# Side-chain substitutions in a nanobody against a cyclophilin-like domain

A surface that mixes exposed hydrophobic groups with charges of both signs poses a chemical problem: a binder must cover the former without burying the latter unpaired. The site studied here, on a cyclophilin-like domain-containing protein from an unclassified Variovorax, set aromatic rings and leucine among arginines and carboxylates. All structures and outcomes were computed, and none was confirmed by experiment.

Target sequence: MKIHLKLNGKVFAATLARNRTARELAAMLPLTITLHDLFRREKFGPLPRPISGKGTRTRAYEVGDLVCWGPGPDLSIFYRHDGQTISGGIHVIGKLDGGAEAFAAPGPLNLTLEWPTSDIARTAVATRSPRPVPSALPSSRESMPPV

Starting nanobody: QVQLQESGGGLVQAGGSLRLSCAASGNISSINASGWYRQAPGKERELVASIDSDGDAEYADSVKGRFTISRDNAKNTVYLQMNSLKPEDTAVYYCAASKNPRNPYYLLRRPGDTYWGQGTQVTVSS

Co-folded model of the target and the binder:
């Protein structure tokens, strides 16, 4: 089952895992969330509500993994492997089909997760494909750390 | 309400060691994760090390193998053992703790749910 991740005007495909945690995320789409960097390995951001603690839970990750952090309602996307395991554990909910390196971009990222555009009923002879959503404007400033 | 008190900073020669302590007091029963940040002059505050309630630790690349975070639950104290110190480690070091969520990653991004110490200066001379 495929979803689209939209970042900086580009669209990335991801394949959702066949588990409860992935289905709970899918039920929240479309989502727009702000992602923040951690340890130069992942971008993470809050989900609007908790996801169940059921499903595949591990501390290991791979580049391109989409995960929910076990203790909290965060989505994370890994773009570099730093040789560590993830404290608190993770639920793997999917994997990017490619392009994980784009998530290494500095500063906060505005990410939209959505279902792929379905074919919309076409007018007679003129067939229109659904168009990608317009590019989101990137943030001009990174979030400040706390005092 | 939680208060954090750092200690153990100071001046040390390159190659030396320091041990920072962060004692927590107040309503600490809600604290599930702790970490150490540092801020060098002209730079943003960065996460150096974190430890969760199960004792699992994570480190920034720049300090792996040299720094060790640990916790003494009986004393409500988190430590940062800093070995093989380099001039690049010179910074004000801040202890931080989160009451929710339990993942130390939130220490960076959720200031309203994060408690901070006042900071302790670490200066590493060449």
């Amino acid at each position: 089952m495929k979803i689209h991740l939209k970042l900086n005007g580009k669209v990335f495909a991801a394949t959702l895992a066949r588990n409860r945690t992935a289905r709970e995320l899918a039920a929240m789409l479309p989502l727009t969330i702000t992602l923040h960097d951690l340890f130069r390995r992942e971008k993470f951001g809050p989900l609007p509500r908790p996801i169940s603690g059921k499903g595949t839970r591990t501390r290991a990750y791979e580049v391109g993994d989409l995960v929910c952090w076990g203790p909290g309602p965060d989505l994370s996307i890994f773009y570099r492997h730093d040789g560590q395991t993830i404290s608190g554990g993770i639920h793997v909910i999917g994997k990017l089909d490619g392009g994980a390196e784009a998530f290494a971009a500095p500063g906060p990222l505005n990410l939209t997760l959505e279902w792929p555009t379905s074919d919309i009923a076409r007018t007679a002879v003129a067939t229109r494909s659904p168009r990608p959503v317009p590019s989101a404007l990137p943030s001009s400033r990174e979030s400040m750390p706390p005092v | 309400q939680v208060q954090l008190q750092e200690s153990g900073g100071g001046l040390v020669q390159a190659g030396g060691s320091l041990r920072l302590s962060c004692a927590a007091s107040g309503n600490i029963s809600s604290i599930n994760a702790s970490g150490w940040y540092r801020q060098a002059p002209g730079k943003e505050r960065e996460l150096v090390a974190s430890i969760d309630s199960d004792g699992d630790a994570e480190y920034a690349d720049s300090v792996k193998g040299r720094f060790t975070i640990s916790r003494d639950n009986a004393k409500n104290t988190v430590y940062l053992q800093m070995n093989s110190l380099k001039p690049e480690d010179t910074a004000v070091y801040y202890c931080a703790a989160s009451k929710n969520p339990r993942n130390p990653y939130y220490l960076l991004r959720r200031p309203g749910d994060t408690y901070w110490g006042q900071g302790t200066q670490v200066t590493v001379s060449s």

Residues were numbered sequentially along each chain, not by an antibody scheme. The nanobody engaged the site through its CDR2 and CDR3 loops and nearby framework. Each round was built on, and compared with, the best design so far. Substitutions always refer to the binder.

## 1. Position 56

Isoleucine was put in place of CDR2 Asp56, which formed a salt bridge with target Arg59. The substitution boosted predicted binding and was carried forward. Ile56 gave up the ion pair and rested against target Ser87, suggesting that nonpolar contact could outweigh a salt bridge in this setting.

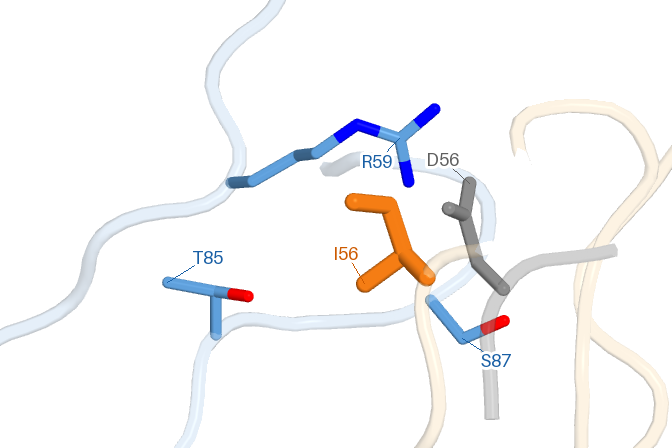
Isoleucine (orange) in place of Asp56 (gray), with target Arg59, Thr85 and Ser87 (blue). Throughout, dashed lines are the polar contacts of just the one model drawn; a bond that most other predictions lack is treated as absent in the text.

## 2. Positions 105, 106 and 108

CDR3 received phenylalanine in place of both Tyr105 and Leu108, and arginine in place of Tyr106. On the target, Tyr105 had contacted Leu38, Leu108 had grazed Met144, and Tyr106 had lain against Phe44, Trp69 and Asp74 while hydrogen-bonding to Ser76. In this binder, the set left predicted binding about the same and was not kept. In a shifted pose, Phe105 added target Phe39, Arg106 only brushed Asp74, and Phe108 had no stable partner. Gains and losses may have cancelled.

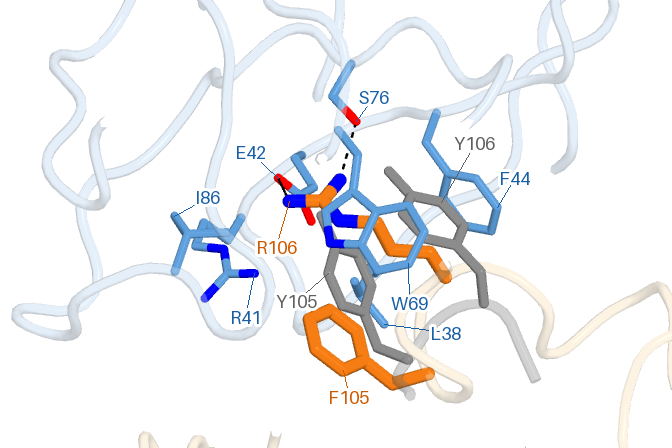
Arginine in place of Tyr106 and phenylalanine in place of Tyr105, with target Leu38, Phe44 and Trp69.

## 3. Positions 33, 34 and 105

This round combined isoleucine in place of Ala33, threonine in place of Ser34 and arginine in place of Tyr105. The CDR1 pair had no lasting target contact, while Tyr105 touched target Leu38. The variant gained predicted affinity and became the best design so far.

The pose shifted, and Arg105 lay against target Leu38, Phe44 and Trp69 and formed a salt bridge with Glu42, despite the like charge of Arg41 nearby. Arginine can stack on rings while pairing with a carboxylate, which plausibly suited this patch. Ile33 and Thr34 stayed off the target, though an indirect contribution could not be excluded.

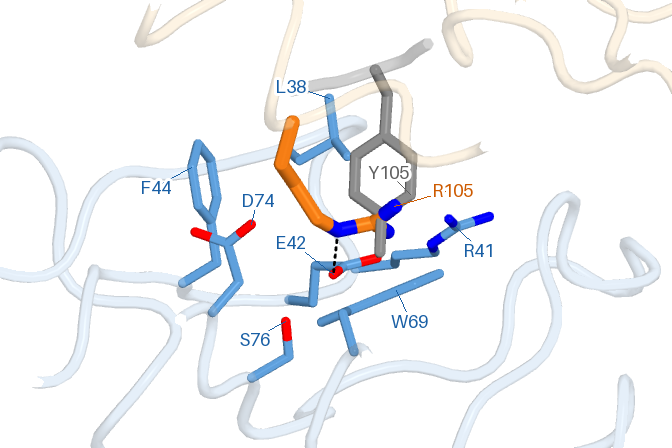
Arginine in place of Tyr105, with target Leu38, Arg41, Glu42, Phe44 and Trp69.

## 4. Positions 59, 105 and 108

Arginine was introduced in place of Tyr59, serine in place of Arg105 and tyrosine in place of Leu108. Tyr59 had hydrogen-bonded through its backbone to target Gln84, Arg105 had covered the aromatic patch, and Leu108 had touched Phe44. The variant was predicted to bind about as tightly as the best design so far and was set aside. The backbone bond survived, but Ser105 and Tyr108 had no stable partners. A shifted pose brought new contacts with target Pro71 and Pro73, which may have compensated.

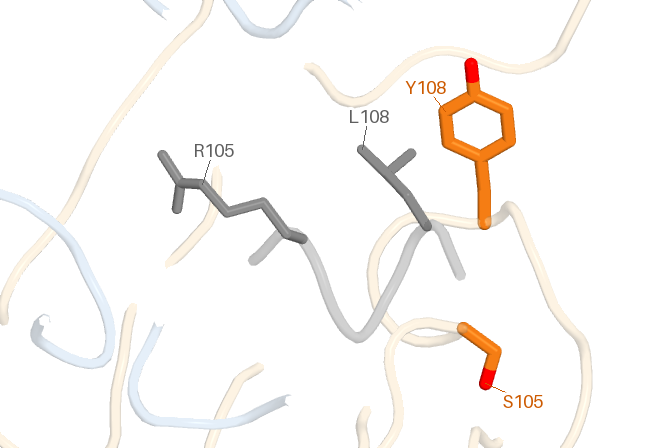
Serine in place of Arg105 and tyrosine in place of Leu108, with the old binder laid onto the new pose.

## 5. Position 101

Glutamate was tested in place of CDR3 Pro101, which had no consistent target contact. Its effect was to reduce predicted binding, and proline was retained. Glu101 found no partner either, so contacts did not explain the loss; proline may have helped shape the loop.

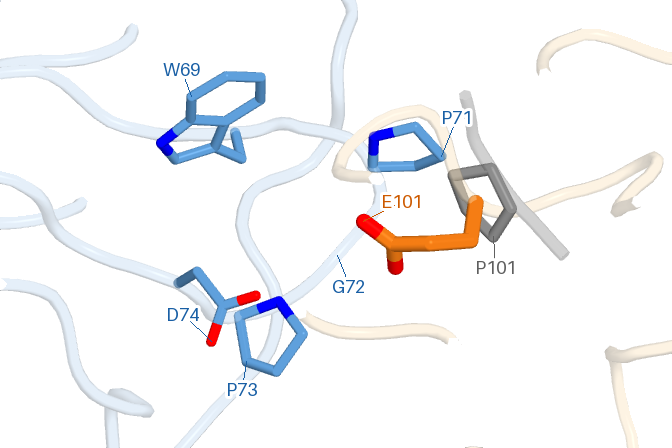
Glutamate in place of Pro101, with target Trp69, Pro71, Pro73 and Asp74.

## 6. Positions 58, 59 and 102

The substitutions were proline in place of Glu58, glycine in place of Tyr59 and lysine in place of Arg102. Glu58 had paired with target Arg41, hydrogen-bonded to the side chain and backbone of Ser87, and contacted Phe39 and Ile86. Tyr59 bonded to target Gln84, and Arg102 sat near target Arg57 and Arg59. In this binder, the combination sharply reduced predicted binding and was discarded. No reliable pose emerged. Loss of the Glu58 network was a likely cause, though adjacent proline and glycine could also have distorted the backbone.

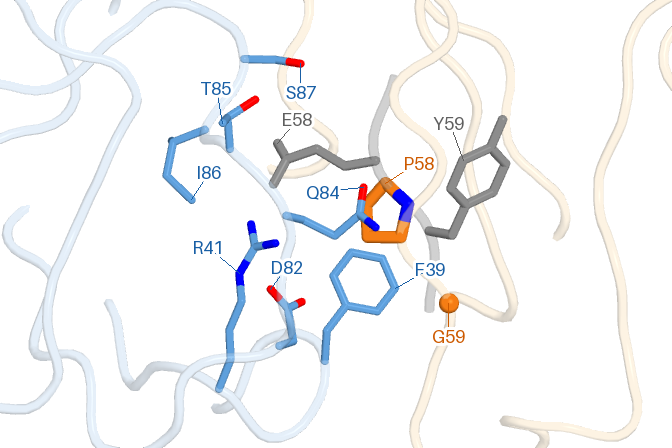
Proline in place of Glu58 and glycine in place of Tyr59, with target Phe39, Arg41, Gln84 and Ser87.

## 7. Positions 56, 57 and 59

CDR2 received valine in place of Ile56, leucine in place of Ala57 and histidine in place of Tyr59. On the target, Ile56 had contacted Arg59 and Ser87, Ala57 had grazed Gln84 and Thr85, and Tyr59 had bonded to Gln84. The variant roughly kept its predicted affinity and was not adopted. Each new residue reproduced the old contacts, probably because valine resembles isoleucine, position 57 was peripheral, and position 59 bonded through its backbone.

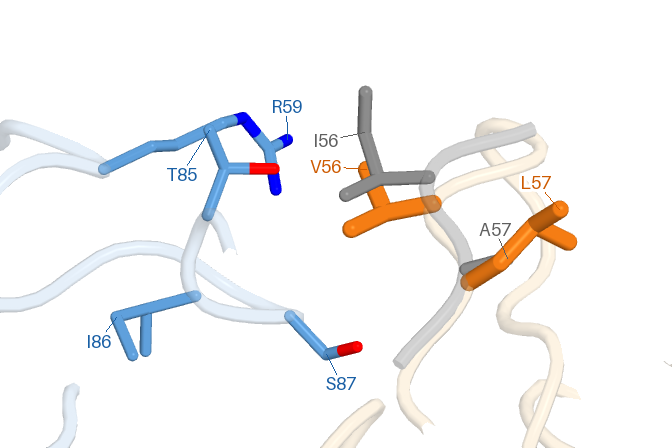
Valine in place of Ile56 and leucine in place of Ala57, with target Arg59, Thr85 and Ser87.

## 8. Position 50

Arginine was put in place of CDR2 Ser50, which only skimmed target Ser87. Taken alone, this variant was expected to bind about as tightly as the best design so far, and serine stayed. Arg50 reached target Trp69 and Ser87 but approached Arg41, and in the shifted pose Arg105 lost Trp69. Repulsion and displaced contacts may have offset the added packing.

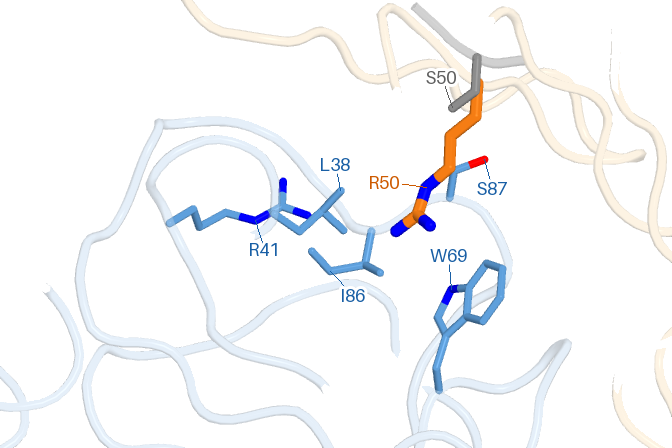
Arginine in place of Ser50, with target Arg41, Trp69 and Ser87.

## 9. Position 105

Histidine was tested in place of Arg105, which contacted target Leu38, Phe44 and Trp69 and paired with Glu42. The substitution lowered predicted binding and was dropped. His105 kept Leu38 and Phe44 but lost Trp69 and Glu42, and binder Arg109 lost its salt bridge to target Asp74. Shorter and mostly neutral, histidine apparently could not both span the patch and pair with its carboxylate.

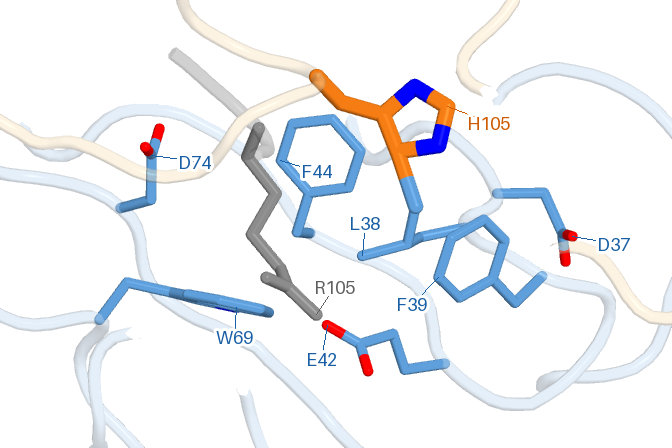
Histidine in place of Arg105, with target Leu38, Glu42, Phe44 and Trp69.

## 10. Position 104

Threonine was introduced in place of CDR3 Pro104, which lightly touched target Ser87. In this binder, it did not appreciably alter predicted binding and was not kept. Thr104 met target Trp69 and binder Tyr106 gained a hydrogen bond to Glu42, but Arg105 left Phe44 and Asn103 lost a hydrogen bond to Asp74. The loop seemed to trade contacts without net benefit.

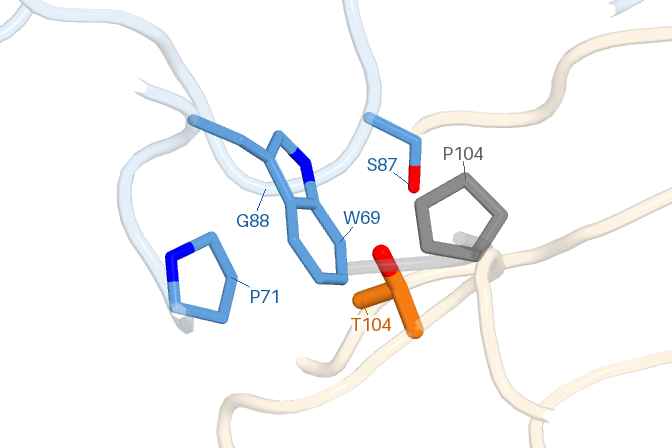
Threonine in place of Pro104, with target Trp69, Pro71 and Ser87.

## 11. Positions 58, 104 and 105

This round combined leucine in place of Glu58, tyrosine in place of Pro104 and lysine in place of Arg105. Glu58 had engaged target Arg41 and Ser87, Pro104 had grazed Ser87, and Arg105 had bridged Glu42 and the aromatic patch. The variant lost much of its predicted affinity and was discarded. No dependable pose was obtained. Leucine cannot form glutamate's polar bonds and lysine lacks arginine's flat stacking group, but the effects could not be separated.

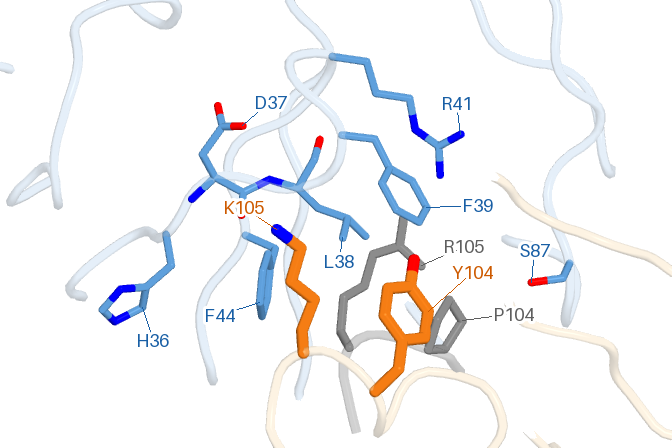
Lysine in place of Arg105 and tyrosine in place of Pro104, laid onto the earlier pose, with target Leu38, Arg41 and Phe44.

## 12. Positions 34, 102 and 105

Serine was put in place of Thr34, asparagine in place of Arg102 and tyrosine in place of Arg105. Thr34 had no regular partner, Arg102 lay near target arginines, and Arg105 spanned the patch around Glu42. The variant was predicted to bind less tightly than the best design so far and was dropped. Ser34 made no stable contact, and Asn102 brushed target Trp69 and Pro71. Tyr105 retained only Phe44, and the Arg109 salt bridge disappeared, losses that probably outweighed any relief of repulsion.

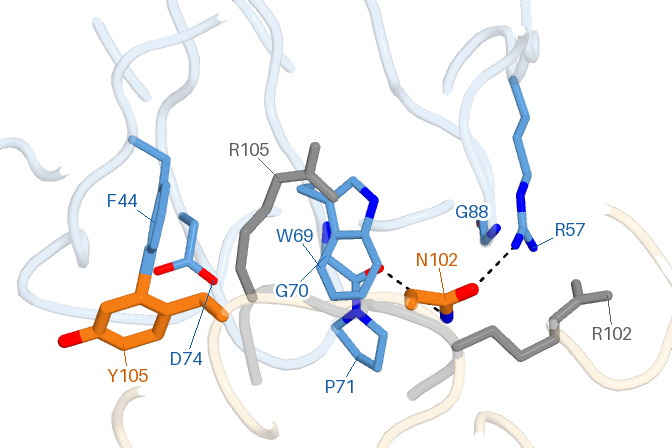
Tyrosine in place of Arg105 and asparagine in place of Arg102, with target Phe44, Arg57, Trp69 and Pro71.

## 13. Positions 52, 57 and 58

CDR2 received asparagine in place of Asp52, leucine in place of Ala57 and aspartate in place of Glu58. On the target, Asp52 had paired with Arg59, touched Ser87 and bonded to the Gly88 backbone; Ala57 had grazed Gln84 and Thr85; and Glu58 had held Arg41 and Ser87. The set greatly reduced predicted binding and was discarded. No pose could be assigned with confidence. Leu57 had been tolerated in round 7, so the lost charge at 52, the shorter reach at 58, or both were likelier causes.

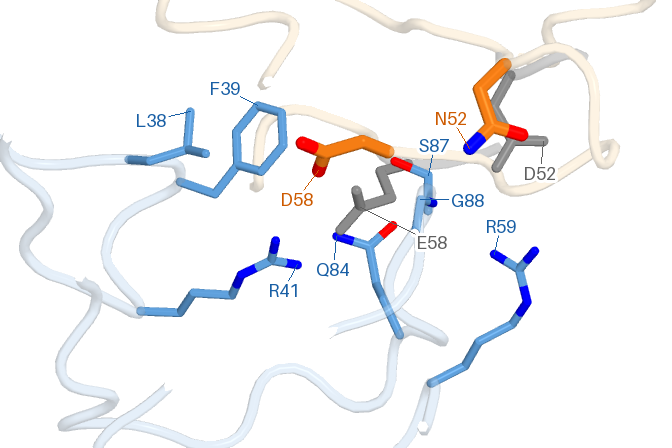
Aspartate in place of Glu58 and asparagine in place of Asp52, laid onto the earlier pose, with target Arg41, Arg59 and Ser87.

## 14. Positions 56, 57 and 105

The substitutions were valine in place of Ile56, serine in place of Ala57 and phenylalanine in place of Arg105. The old residues had contacted target Arg59 and Ser87, the edge of Gln84 and Thr85, and the aromatic patch, respectively. In this binder, the combination weakened predicted binding and was not kept. The pose shifted: Val56 retained only Arg59, Ser57 grazed Gln84, and Phe105 held only Leu38. Binder Asn103 and Arg109 both lost their bonds to target Asp74. A ring at 105 seemed a poor substitute for arginine, though it was not tested alone.

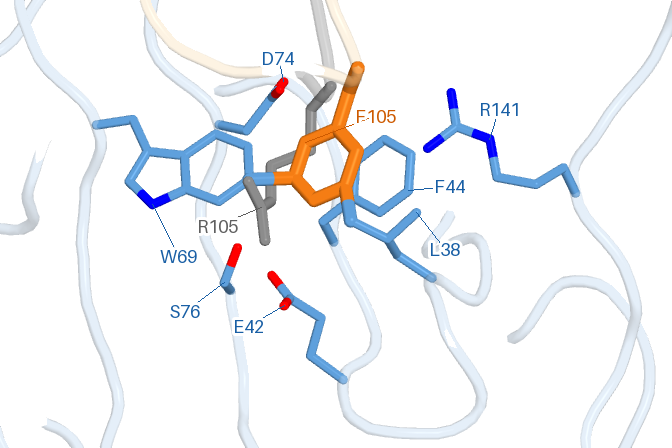
Phenylalanine in place of Arg105, with target Leu38, Glu42, Phe44 and Trp69.

## 15. Positions 57, 59 and 105

Asparagine was introduced in place of Ala57, histidine in place of Tyr59 and threonine in place of Arg105. The first two had adjoined target Gln84, while Arg105 covered Leu38, Phe44 and Trp69 and paired with Glu42. The variant lost predicted affinity and was dropped. Asn57 remained peripheral and His59 kept the backbone bond, but Thr105 had no stable partner in the shifted pose. Unlike in round 4, Arg109 also lost target Asp74, which may explain why a small residue at 105 fared worse here.

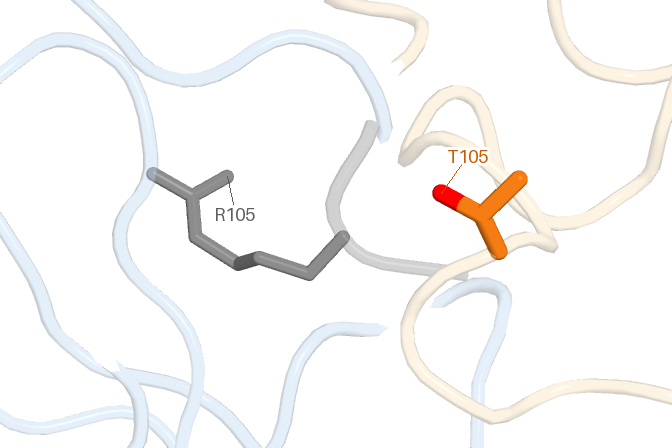
Threonine in place of Arg105, with the old binder laid onto the new pose.

## 16. Positions 56, 104 and 108

This round combined aspartate in place of Ile56 with valine in place of both Pro104 and Leu108. On the target, Ile56 had contacted Arg59 and Ser87, Pro104 had skimmed Ser87, and Leu108 had touched Phe44. The variant was predicted to bind more tightly than the best design so far and replaced it.

Asp56 restored its salt bridge to target Arg59, while binder Asp54 lost its own. Val104 grazed Leu38, and Val108 kept Phe44. These contacts did not clearly explain the gain. Since round 1 had favored isoleucine, either the valines outweighed the reversal or the preference at 56 depended on context.

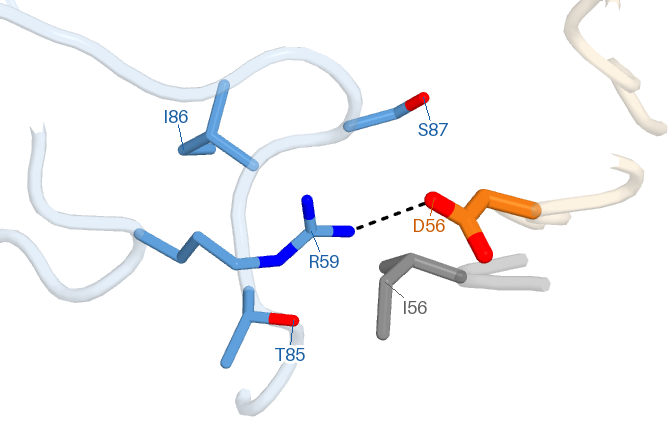
Aspartate in place of Ile56, with target Arg59, Thr85 and Ser87.

## 17. Positions 102, 103 and 105

CDR3 received tyrosine in place of Arg102, glycine in place of Asn103 and proline in place of Arg105. Arg102 now had no stable partner, Asn103 rested on target Trp69, and Arg105 spanned the aromatic patch and Glu42. The set severely reduced predicted binding and was discarded. No trustworthy pose remained. Two side chains that met Trp69 had been removed, and glycine and proline may also have reshaped the loop.

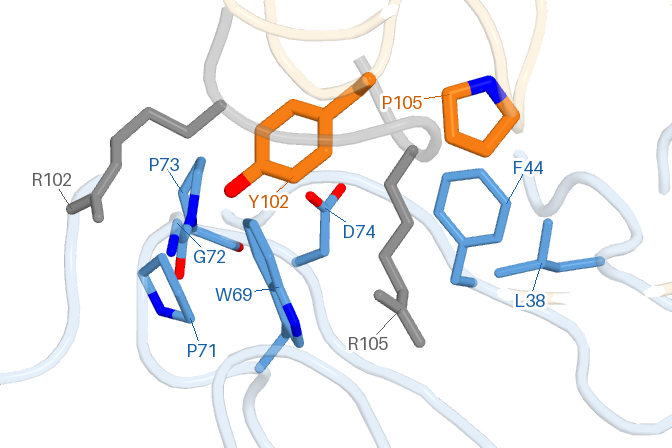
Proline in place of Arg105 and tyrosine in place of Arg102, laid onto the earlier pose, with target Leu38, Phe44 and Trp69.

## 18. Positions 56, 59 and 103

Leucine was put in place of Asp56, asparagine in place of Tyr59 and tyrosine in place of Asn103. Their target partners had been Arg59, Gln84 and Trp69, respectively. In this binder, the combination caused a large fall in predicted binding and was not kept. Leu56 contacted Arg59 and Ser87 as isoleucine had, and Asn59 kept the backbone bond, but Tyr103 found no stable partner. This pointed tentatively to position 103, although the contacts did not account for the size of the loss.

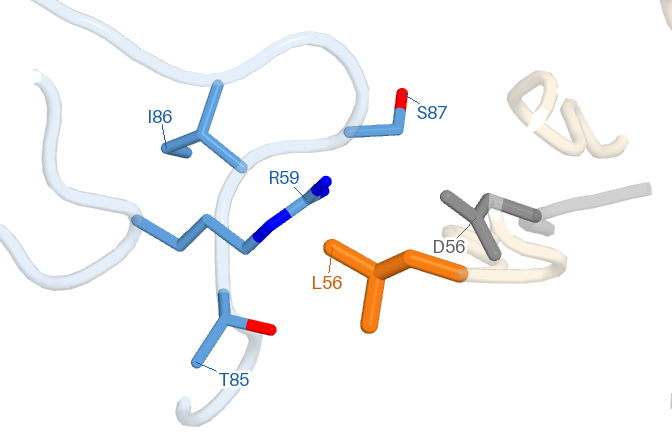
Leucine in place of Asp56, with target Arg59, Thr85 and Ser87.

## What the predictions favored

The best design overall came from round 16. It carried Ile33, Thr34, Val104, Arg105 and Val108, had a confidently modelled interface, and was predicted to bind far better than the starting nanobody.

Final sequence: QVQLQESGGGLVQAGGSLRLSCAASGNISSINITGWYRQAPGKERELVASIDSDGDAEYADSVKGRFTISRDNAKNTVYLQMNSLKPEDTAVYYCAASKNPRNVRYLVRRPGDTYWGQGTQVTVSS

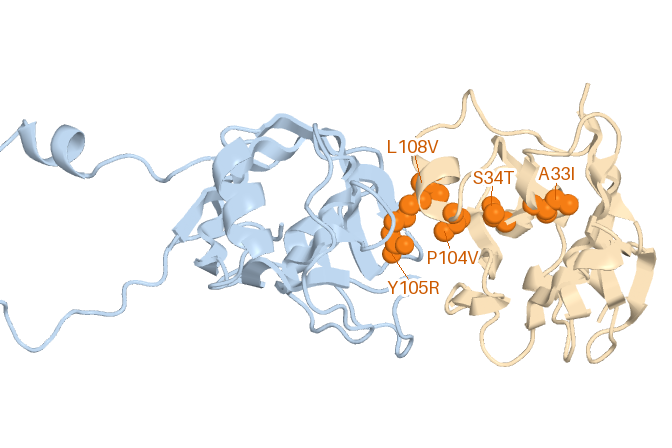
The final complex, with the target pale blue, the binder pale orange and side chains differing from the start as orange spheres.

The predictions favored two anchoring regions. In CDR2, Glu58 supplied a long acidic side chain for target Arg41 and Ser87, supported by Asp52 at Ser87. Framework Leu47 and Ala60 covered target Phe39, while Asp61 and Lys64 met Arg80 and the Asp82 backbone. In CDR3, arginine at 105 combined packing on target Leu38, Phe44 and Trp69 with pairing to Glu42. Arg109 paired with Asp74, Asn103 rested on Trp69, and a small aliphatic residue at 108 sufficed for Phe44.

Binder positions 57 and 59 tolerated some variety, and 56 could take an acid or a branched hydrophobe, depending on context. The predictions argued against glutamate in place of Pro101 and histidine in place of Arg105, and no other replacement of Arg105 appeared in an improved design. They also counselled against altering Glu58 or Asn103: every such variant fared far worse, although always alongside other substitutions.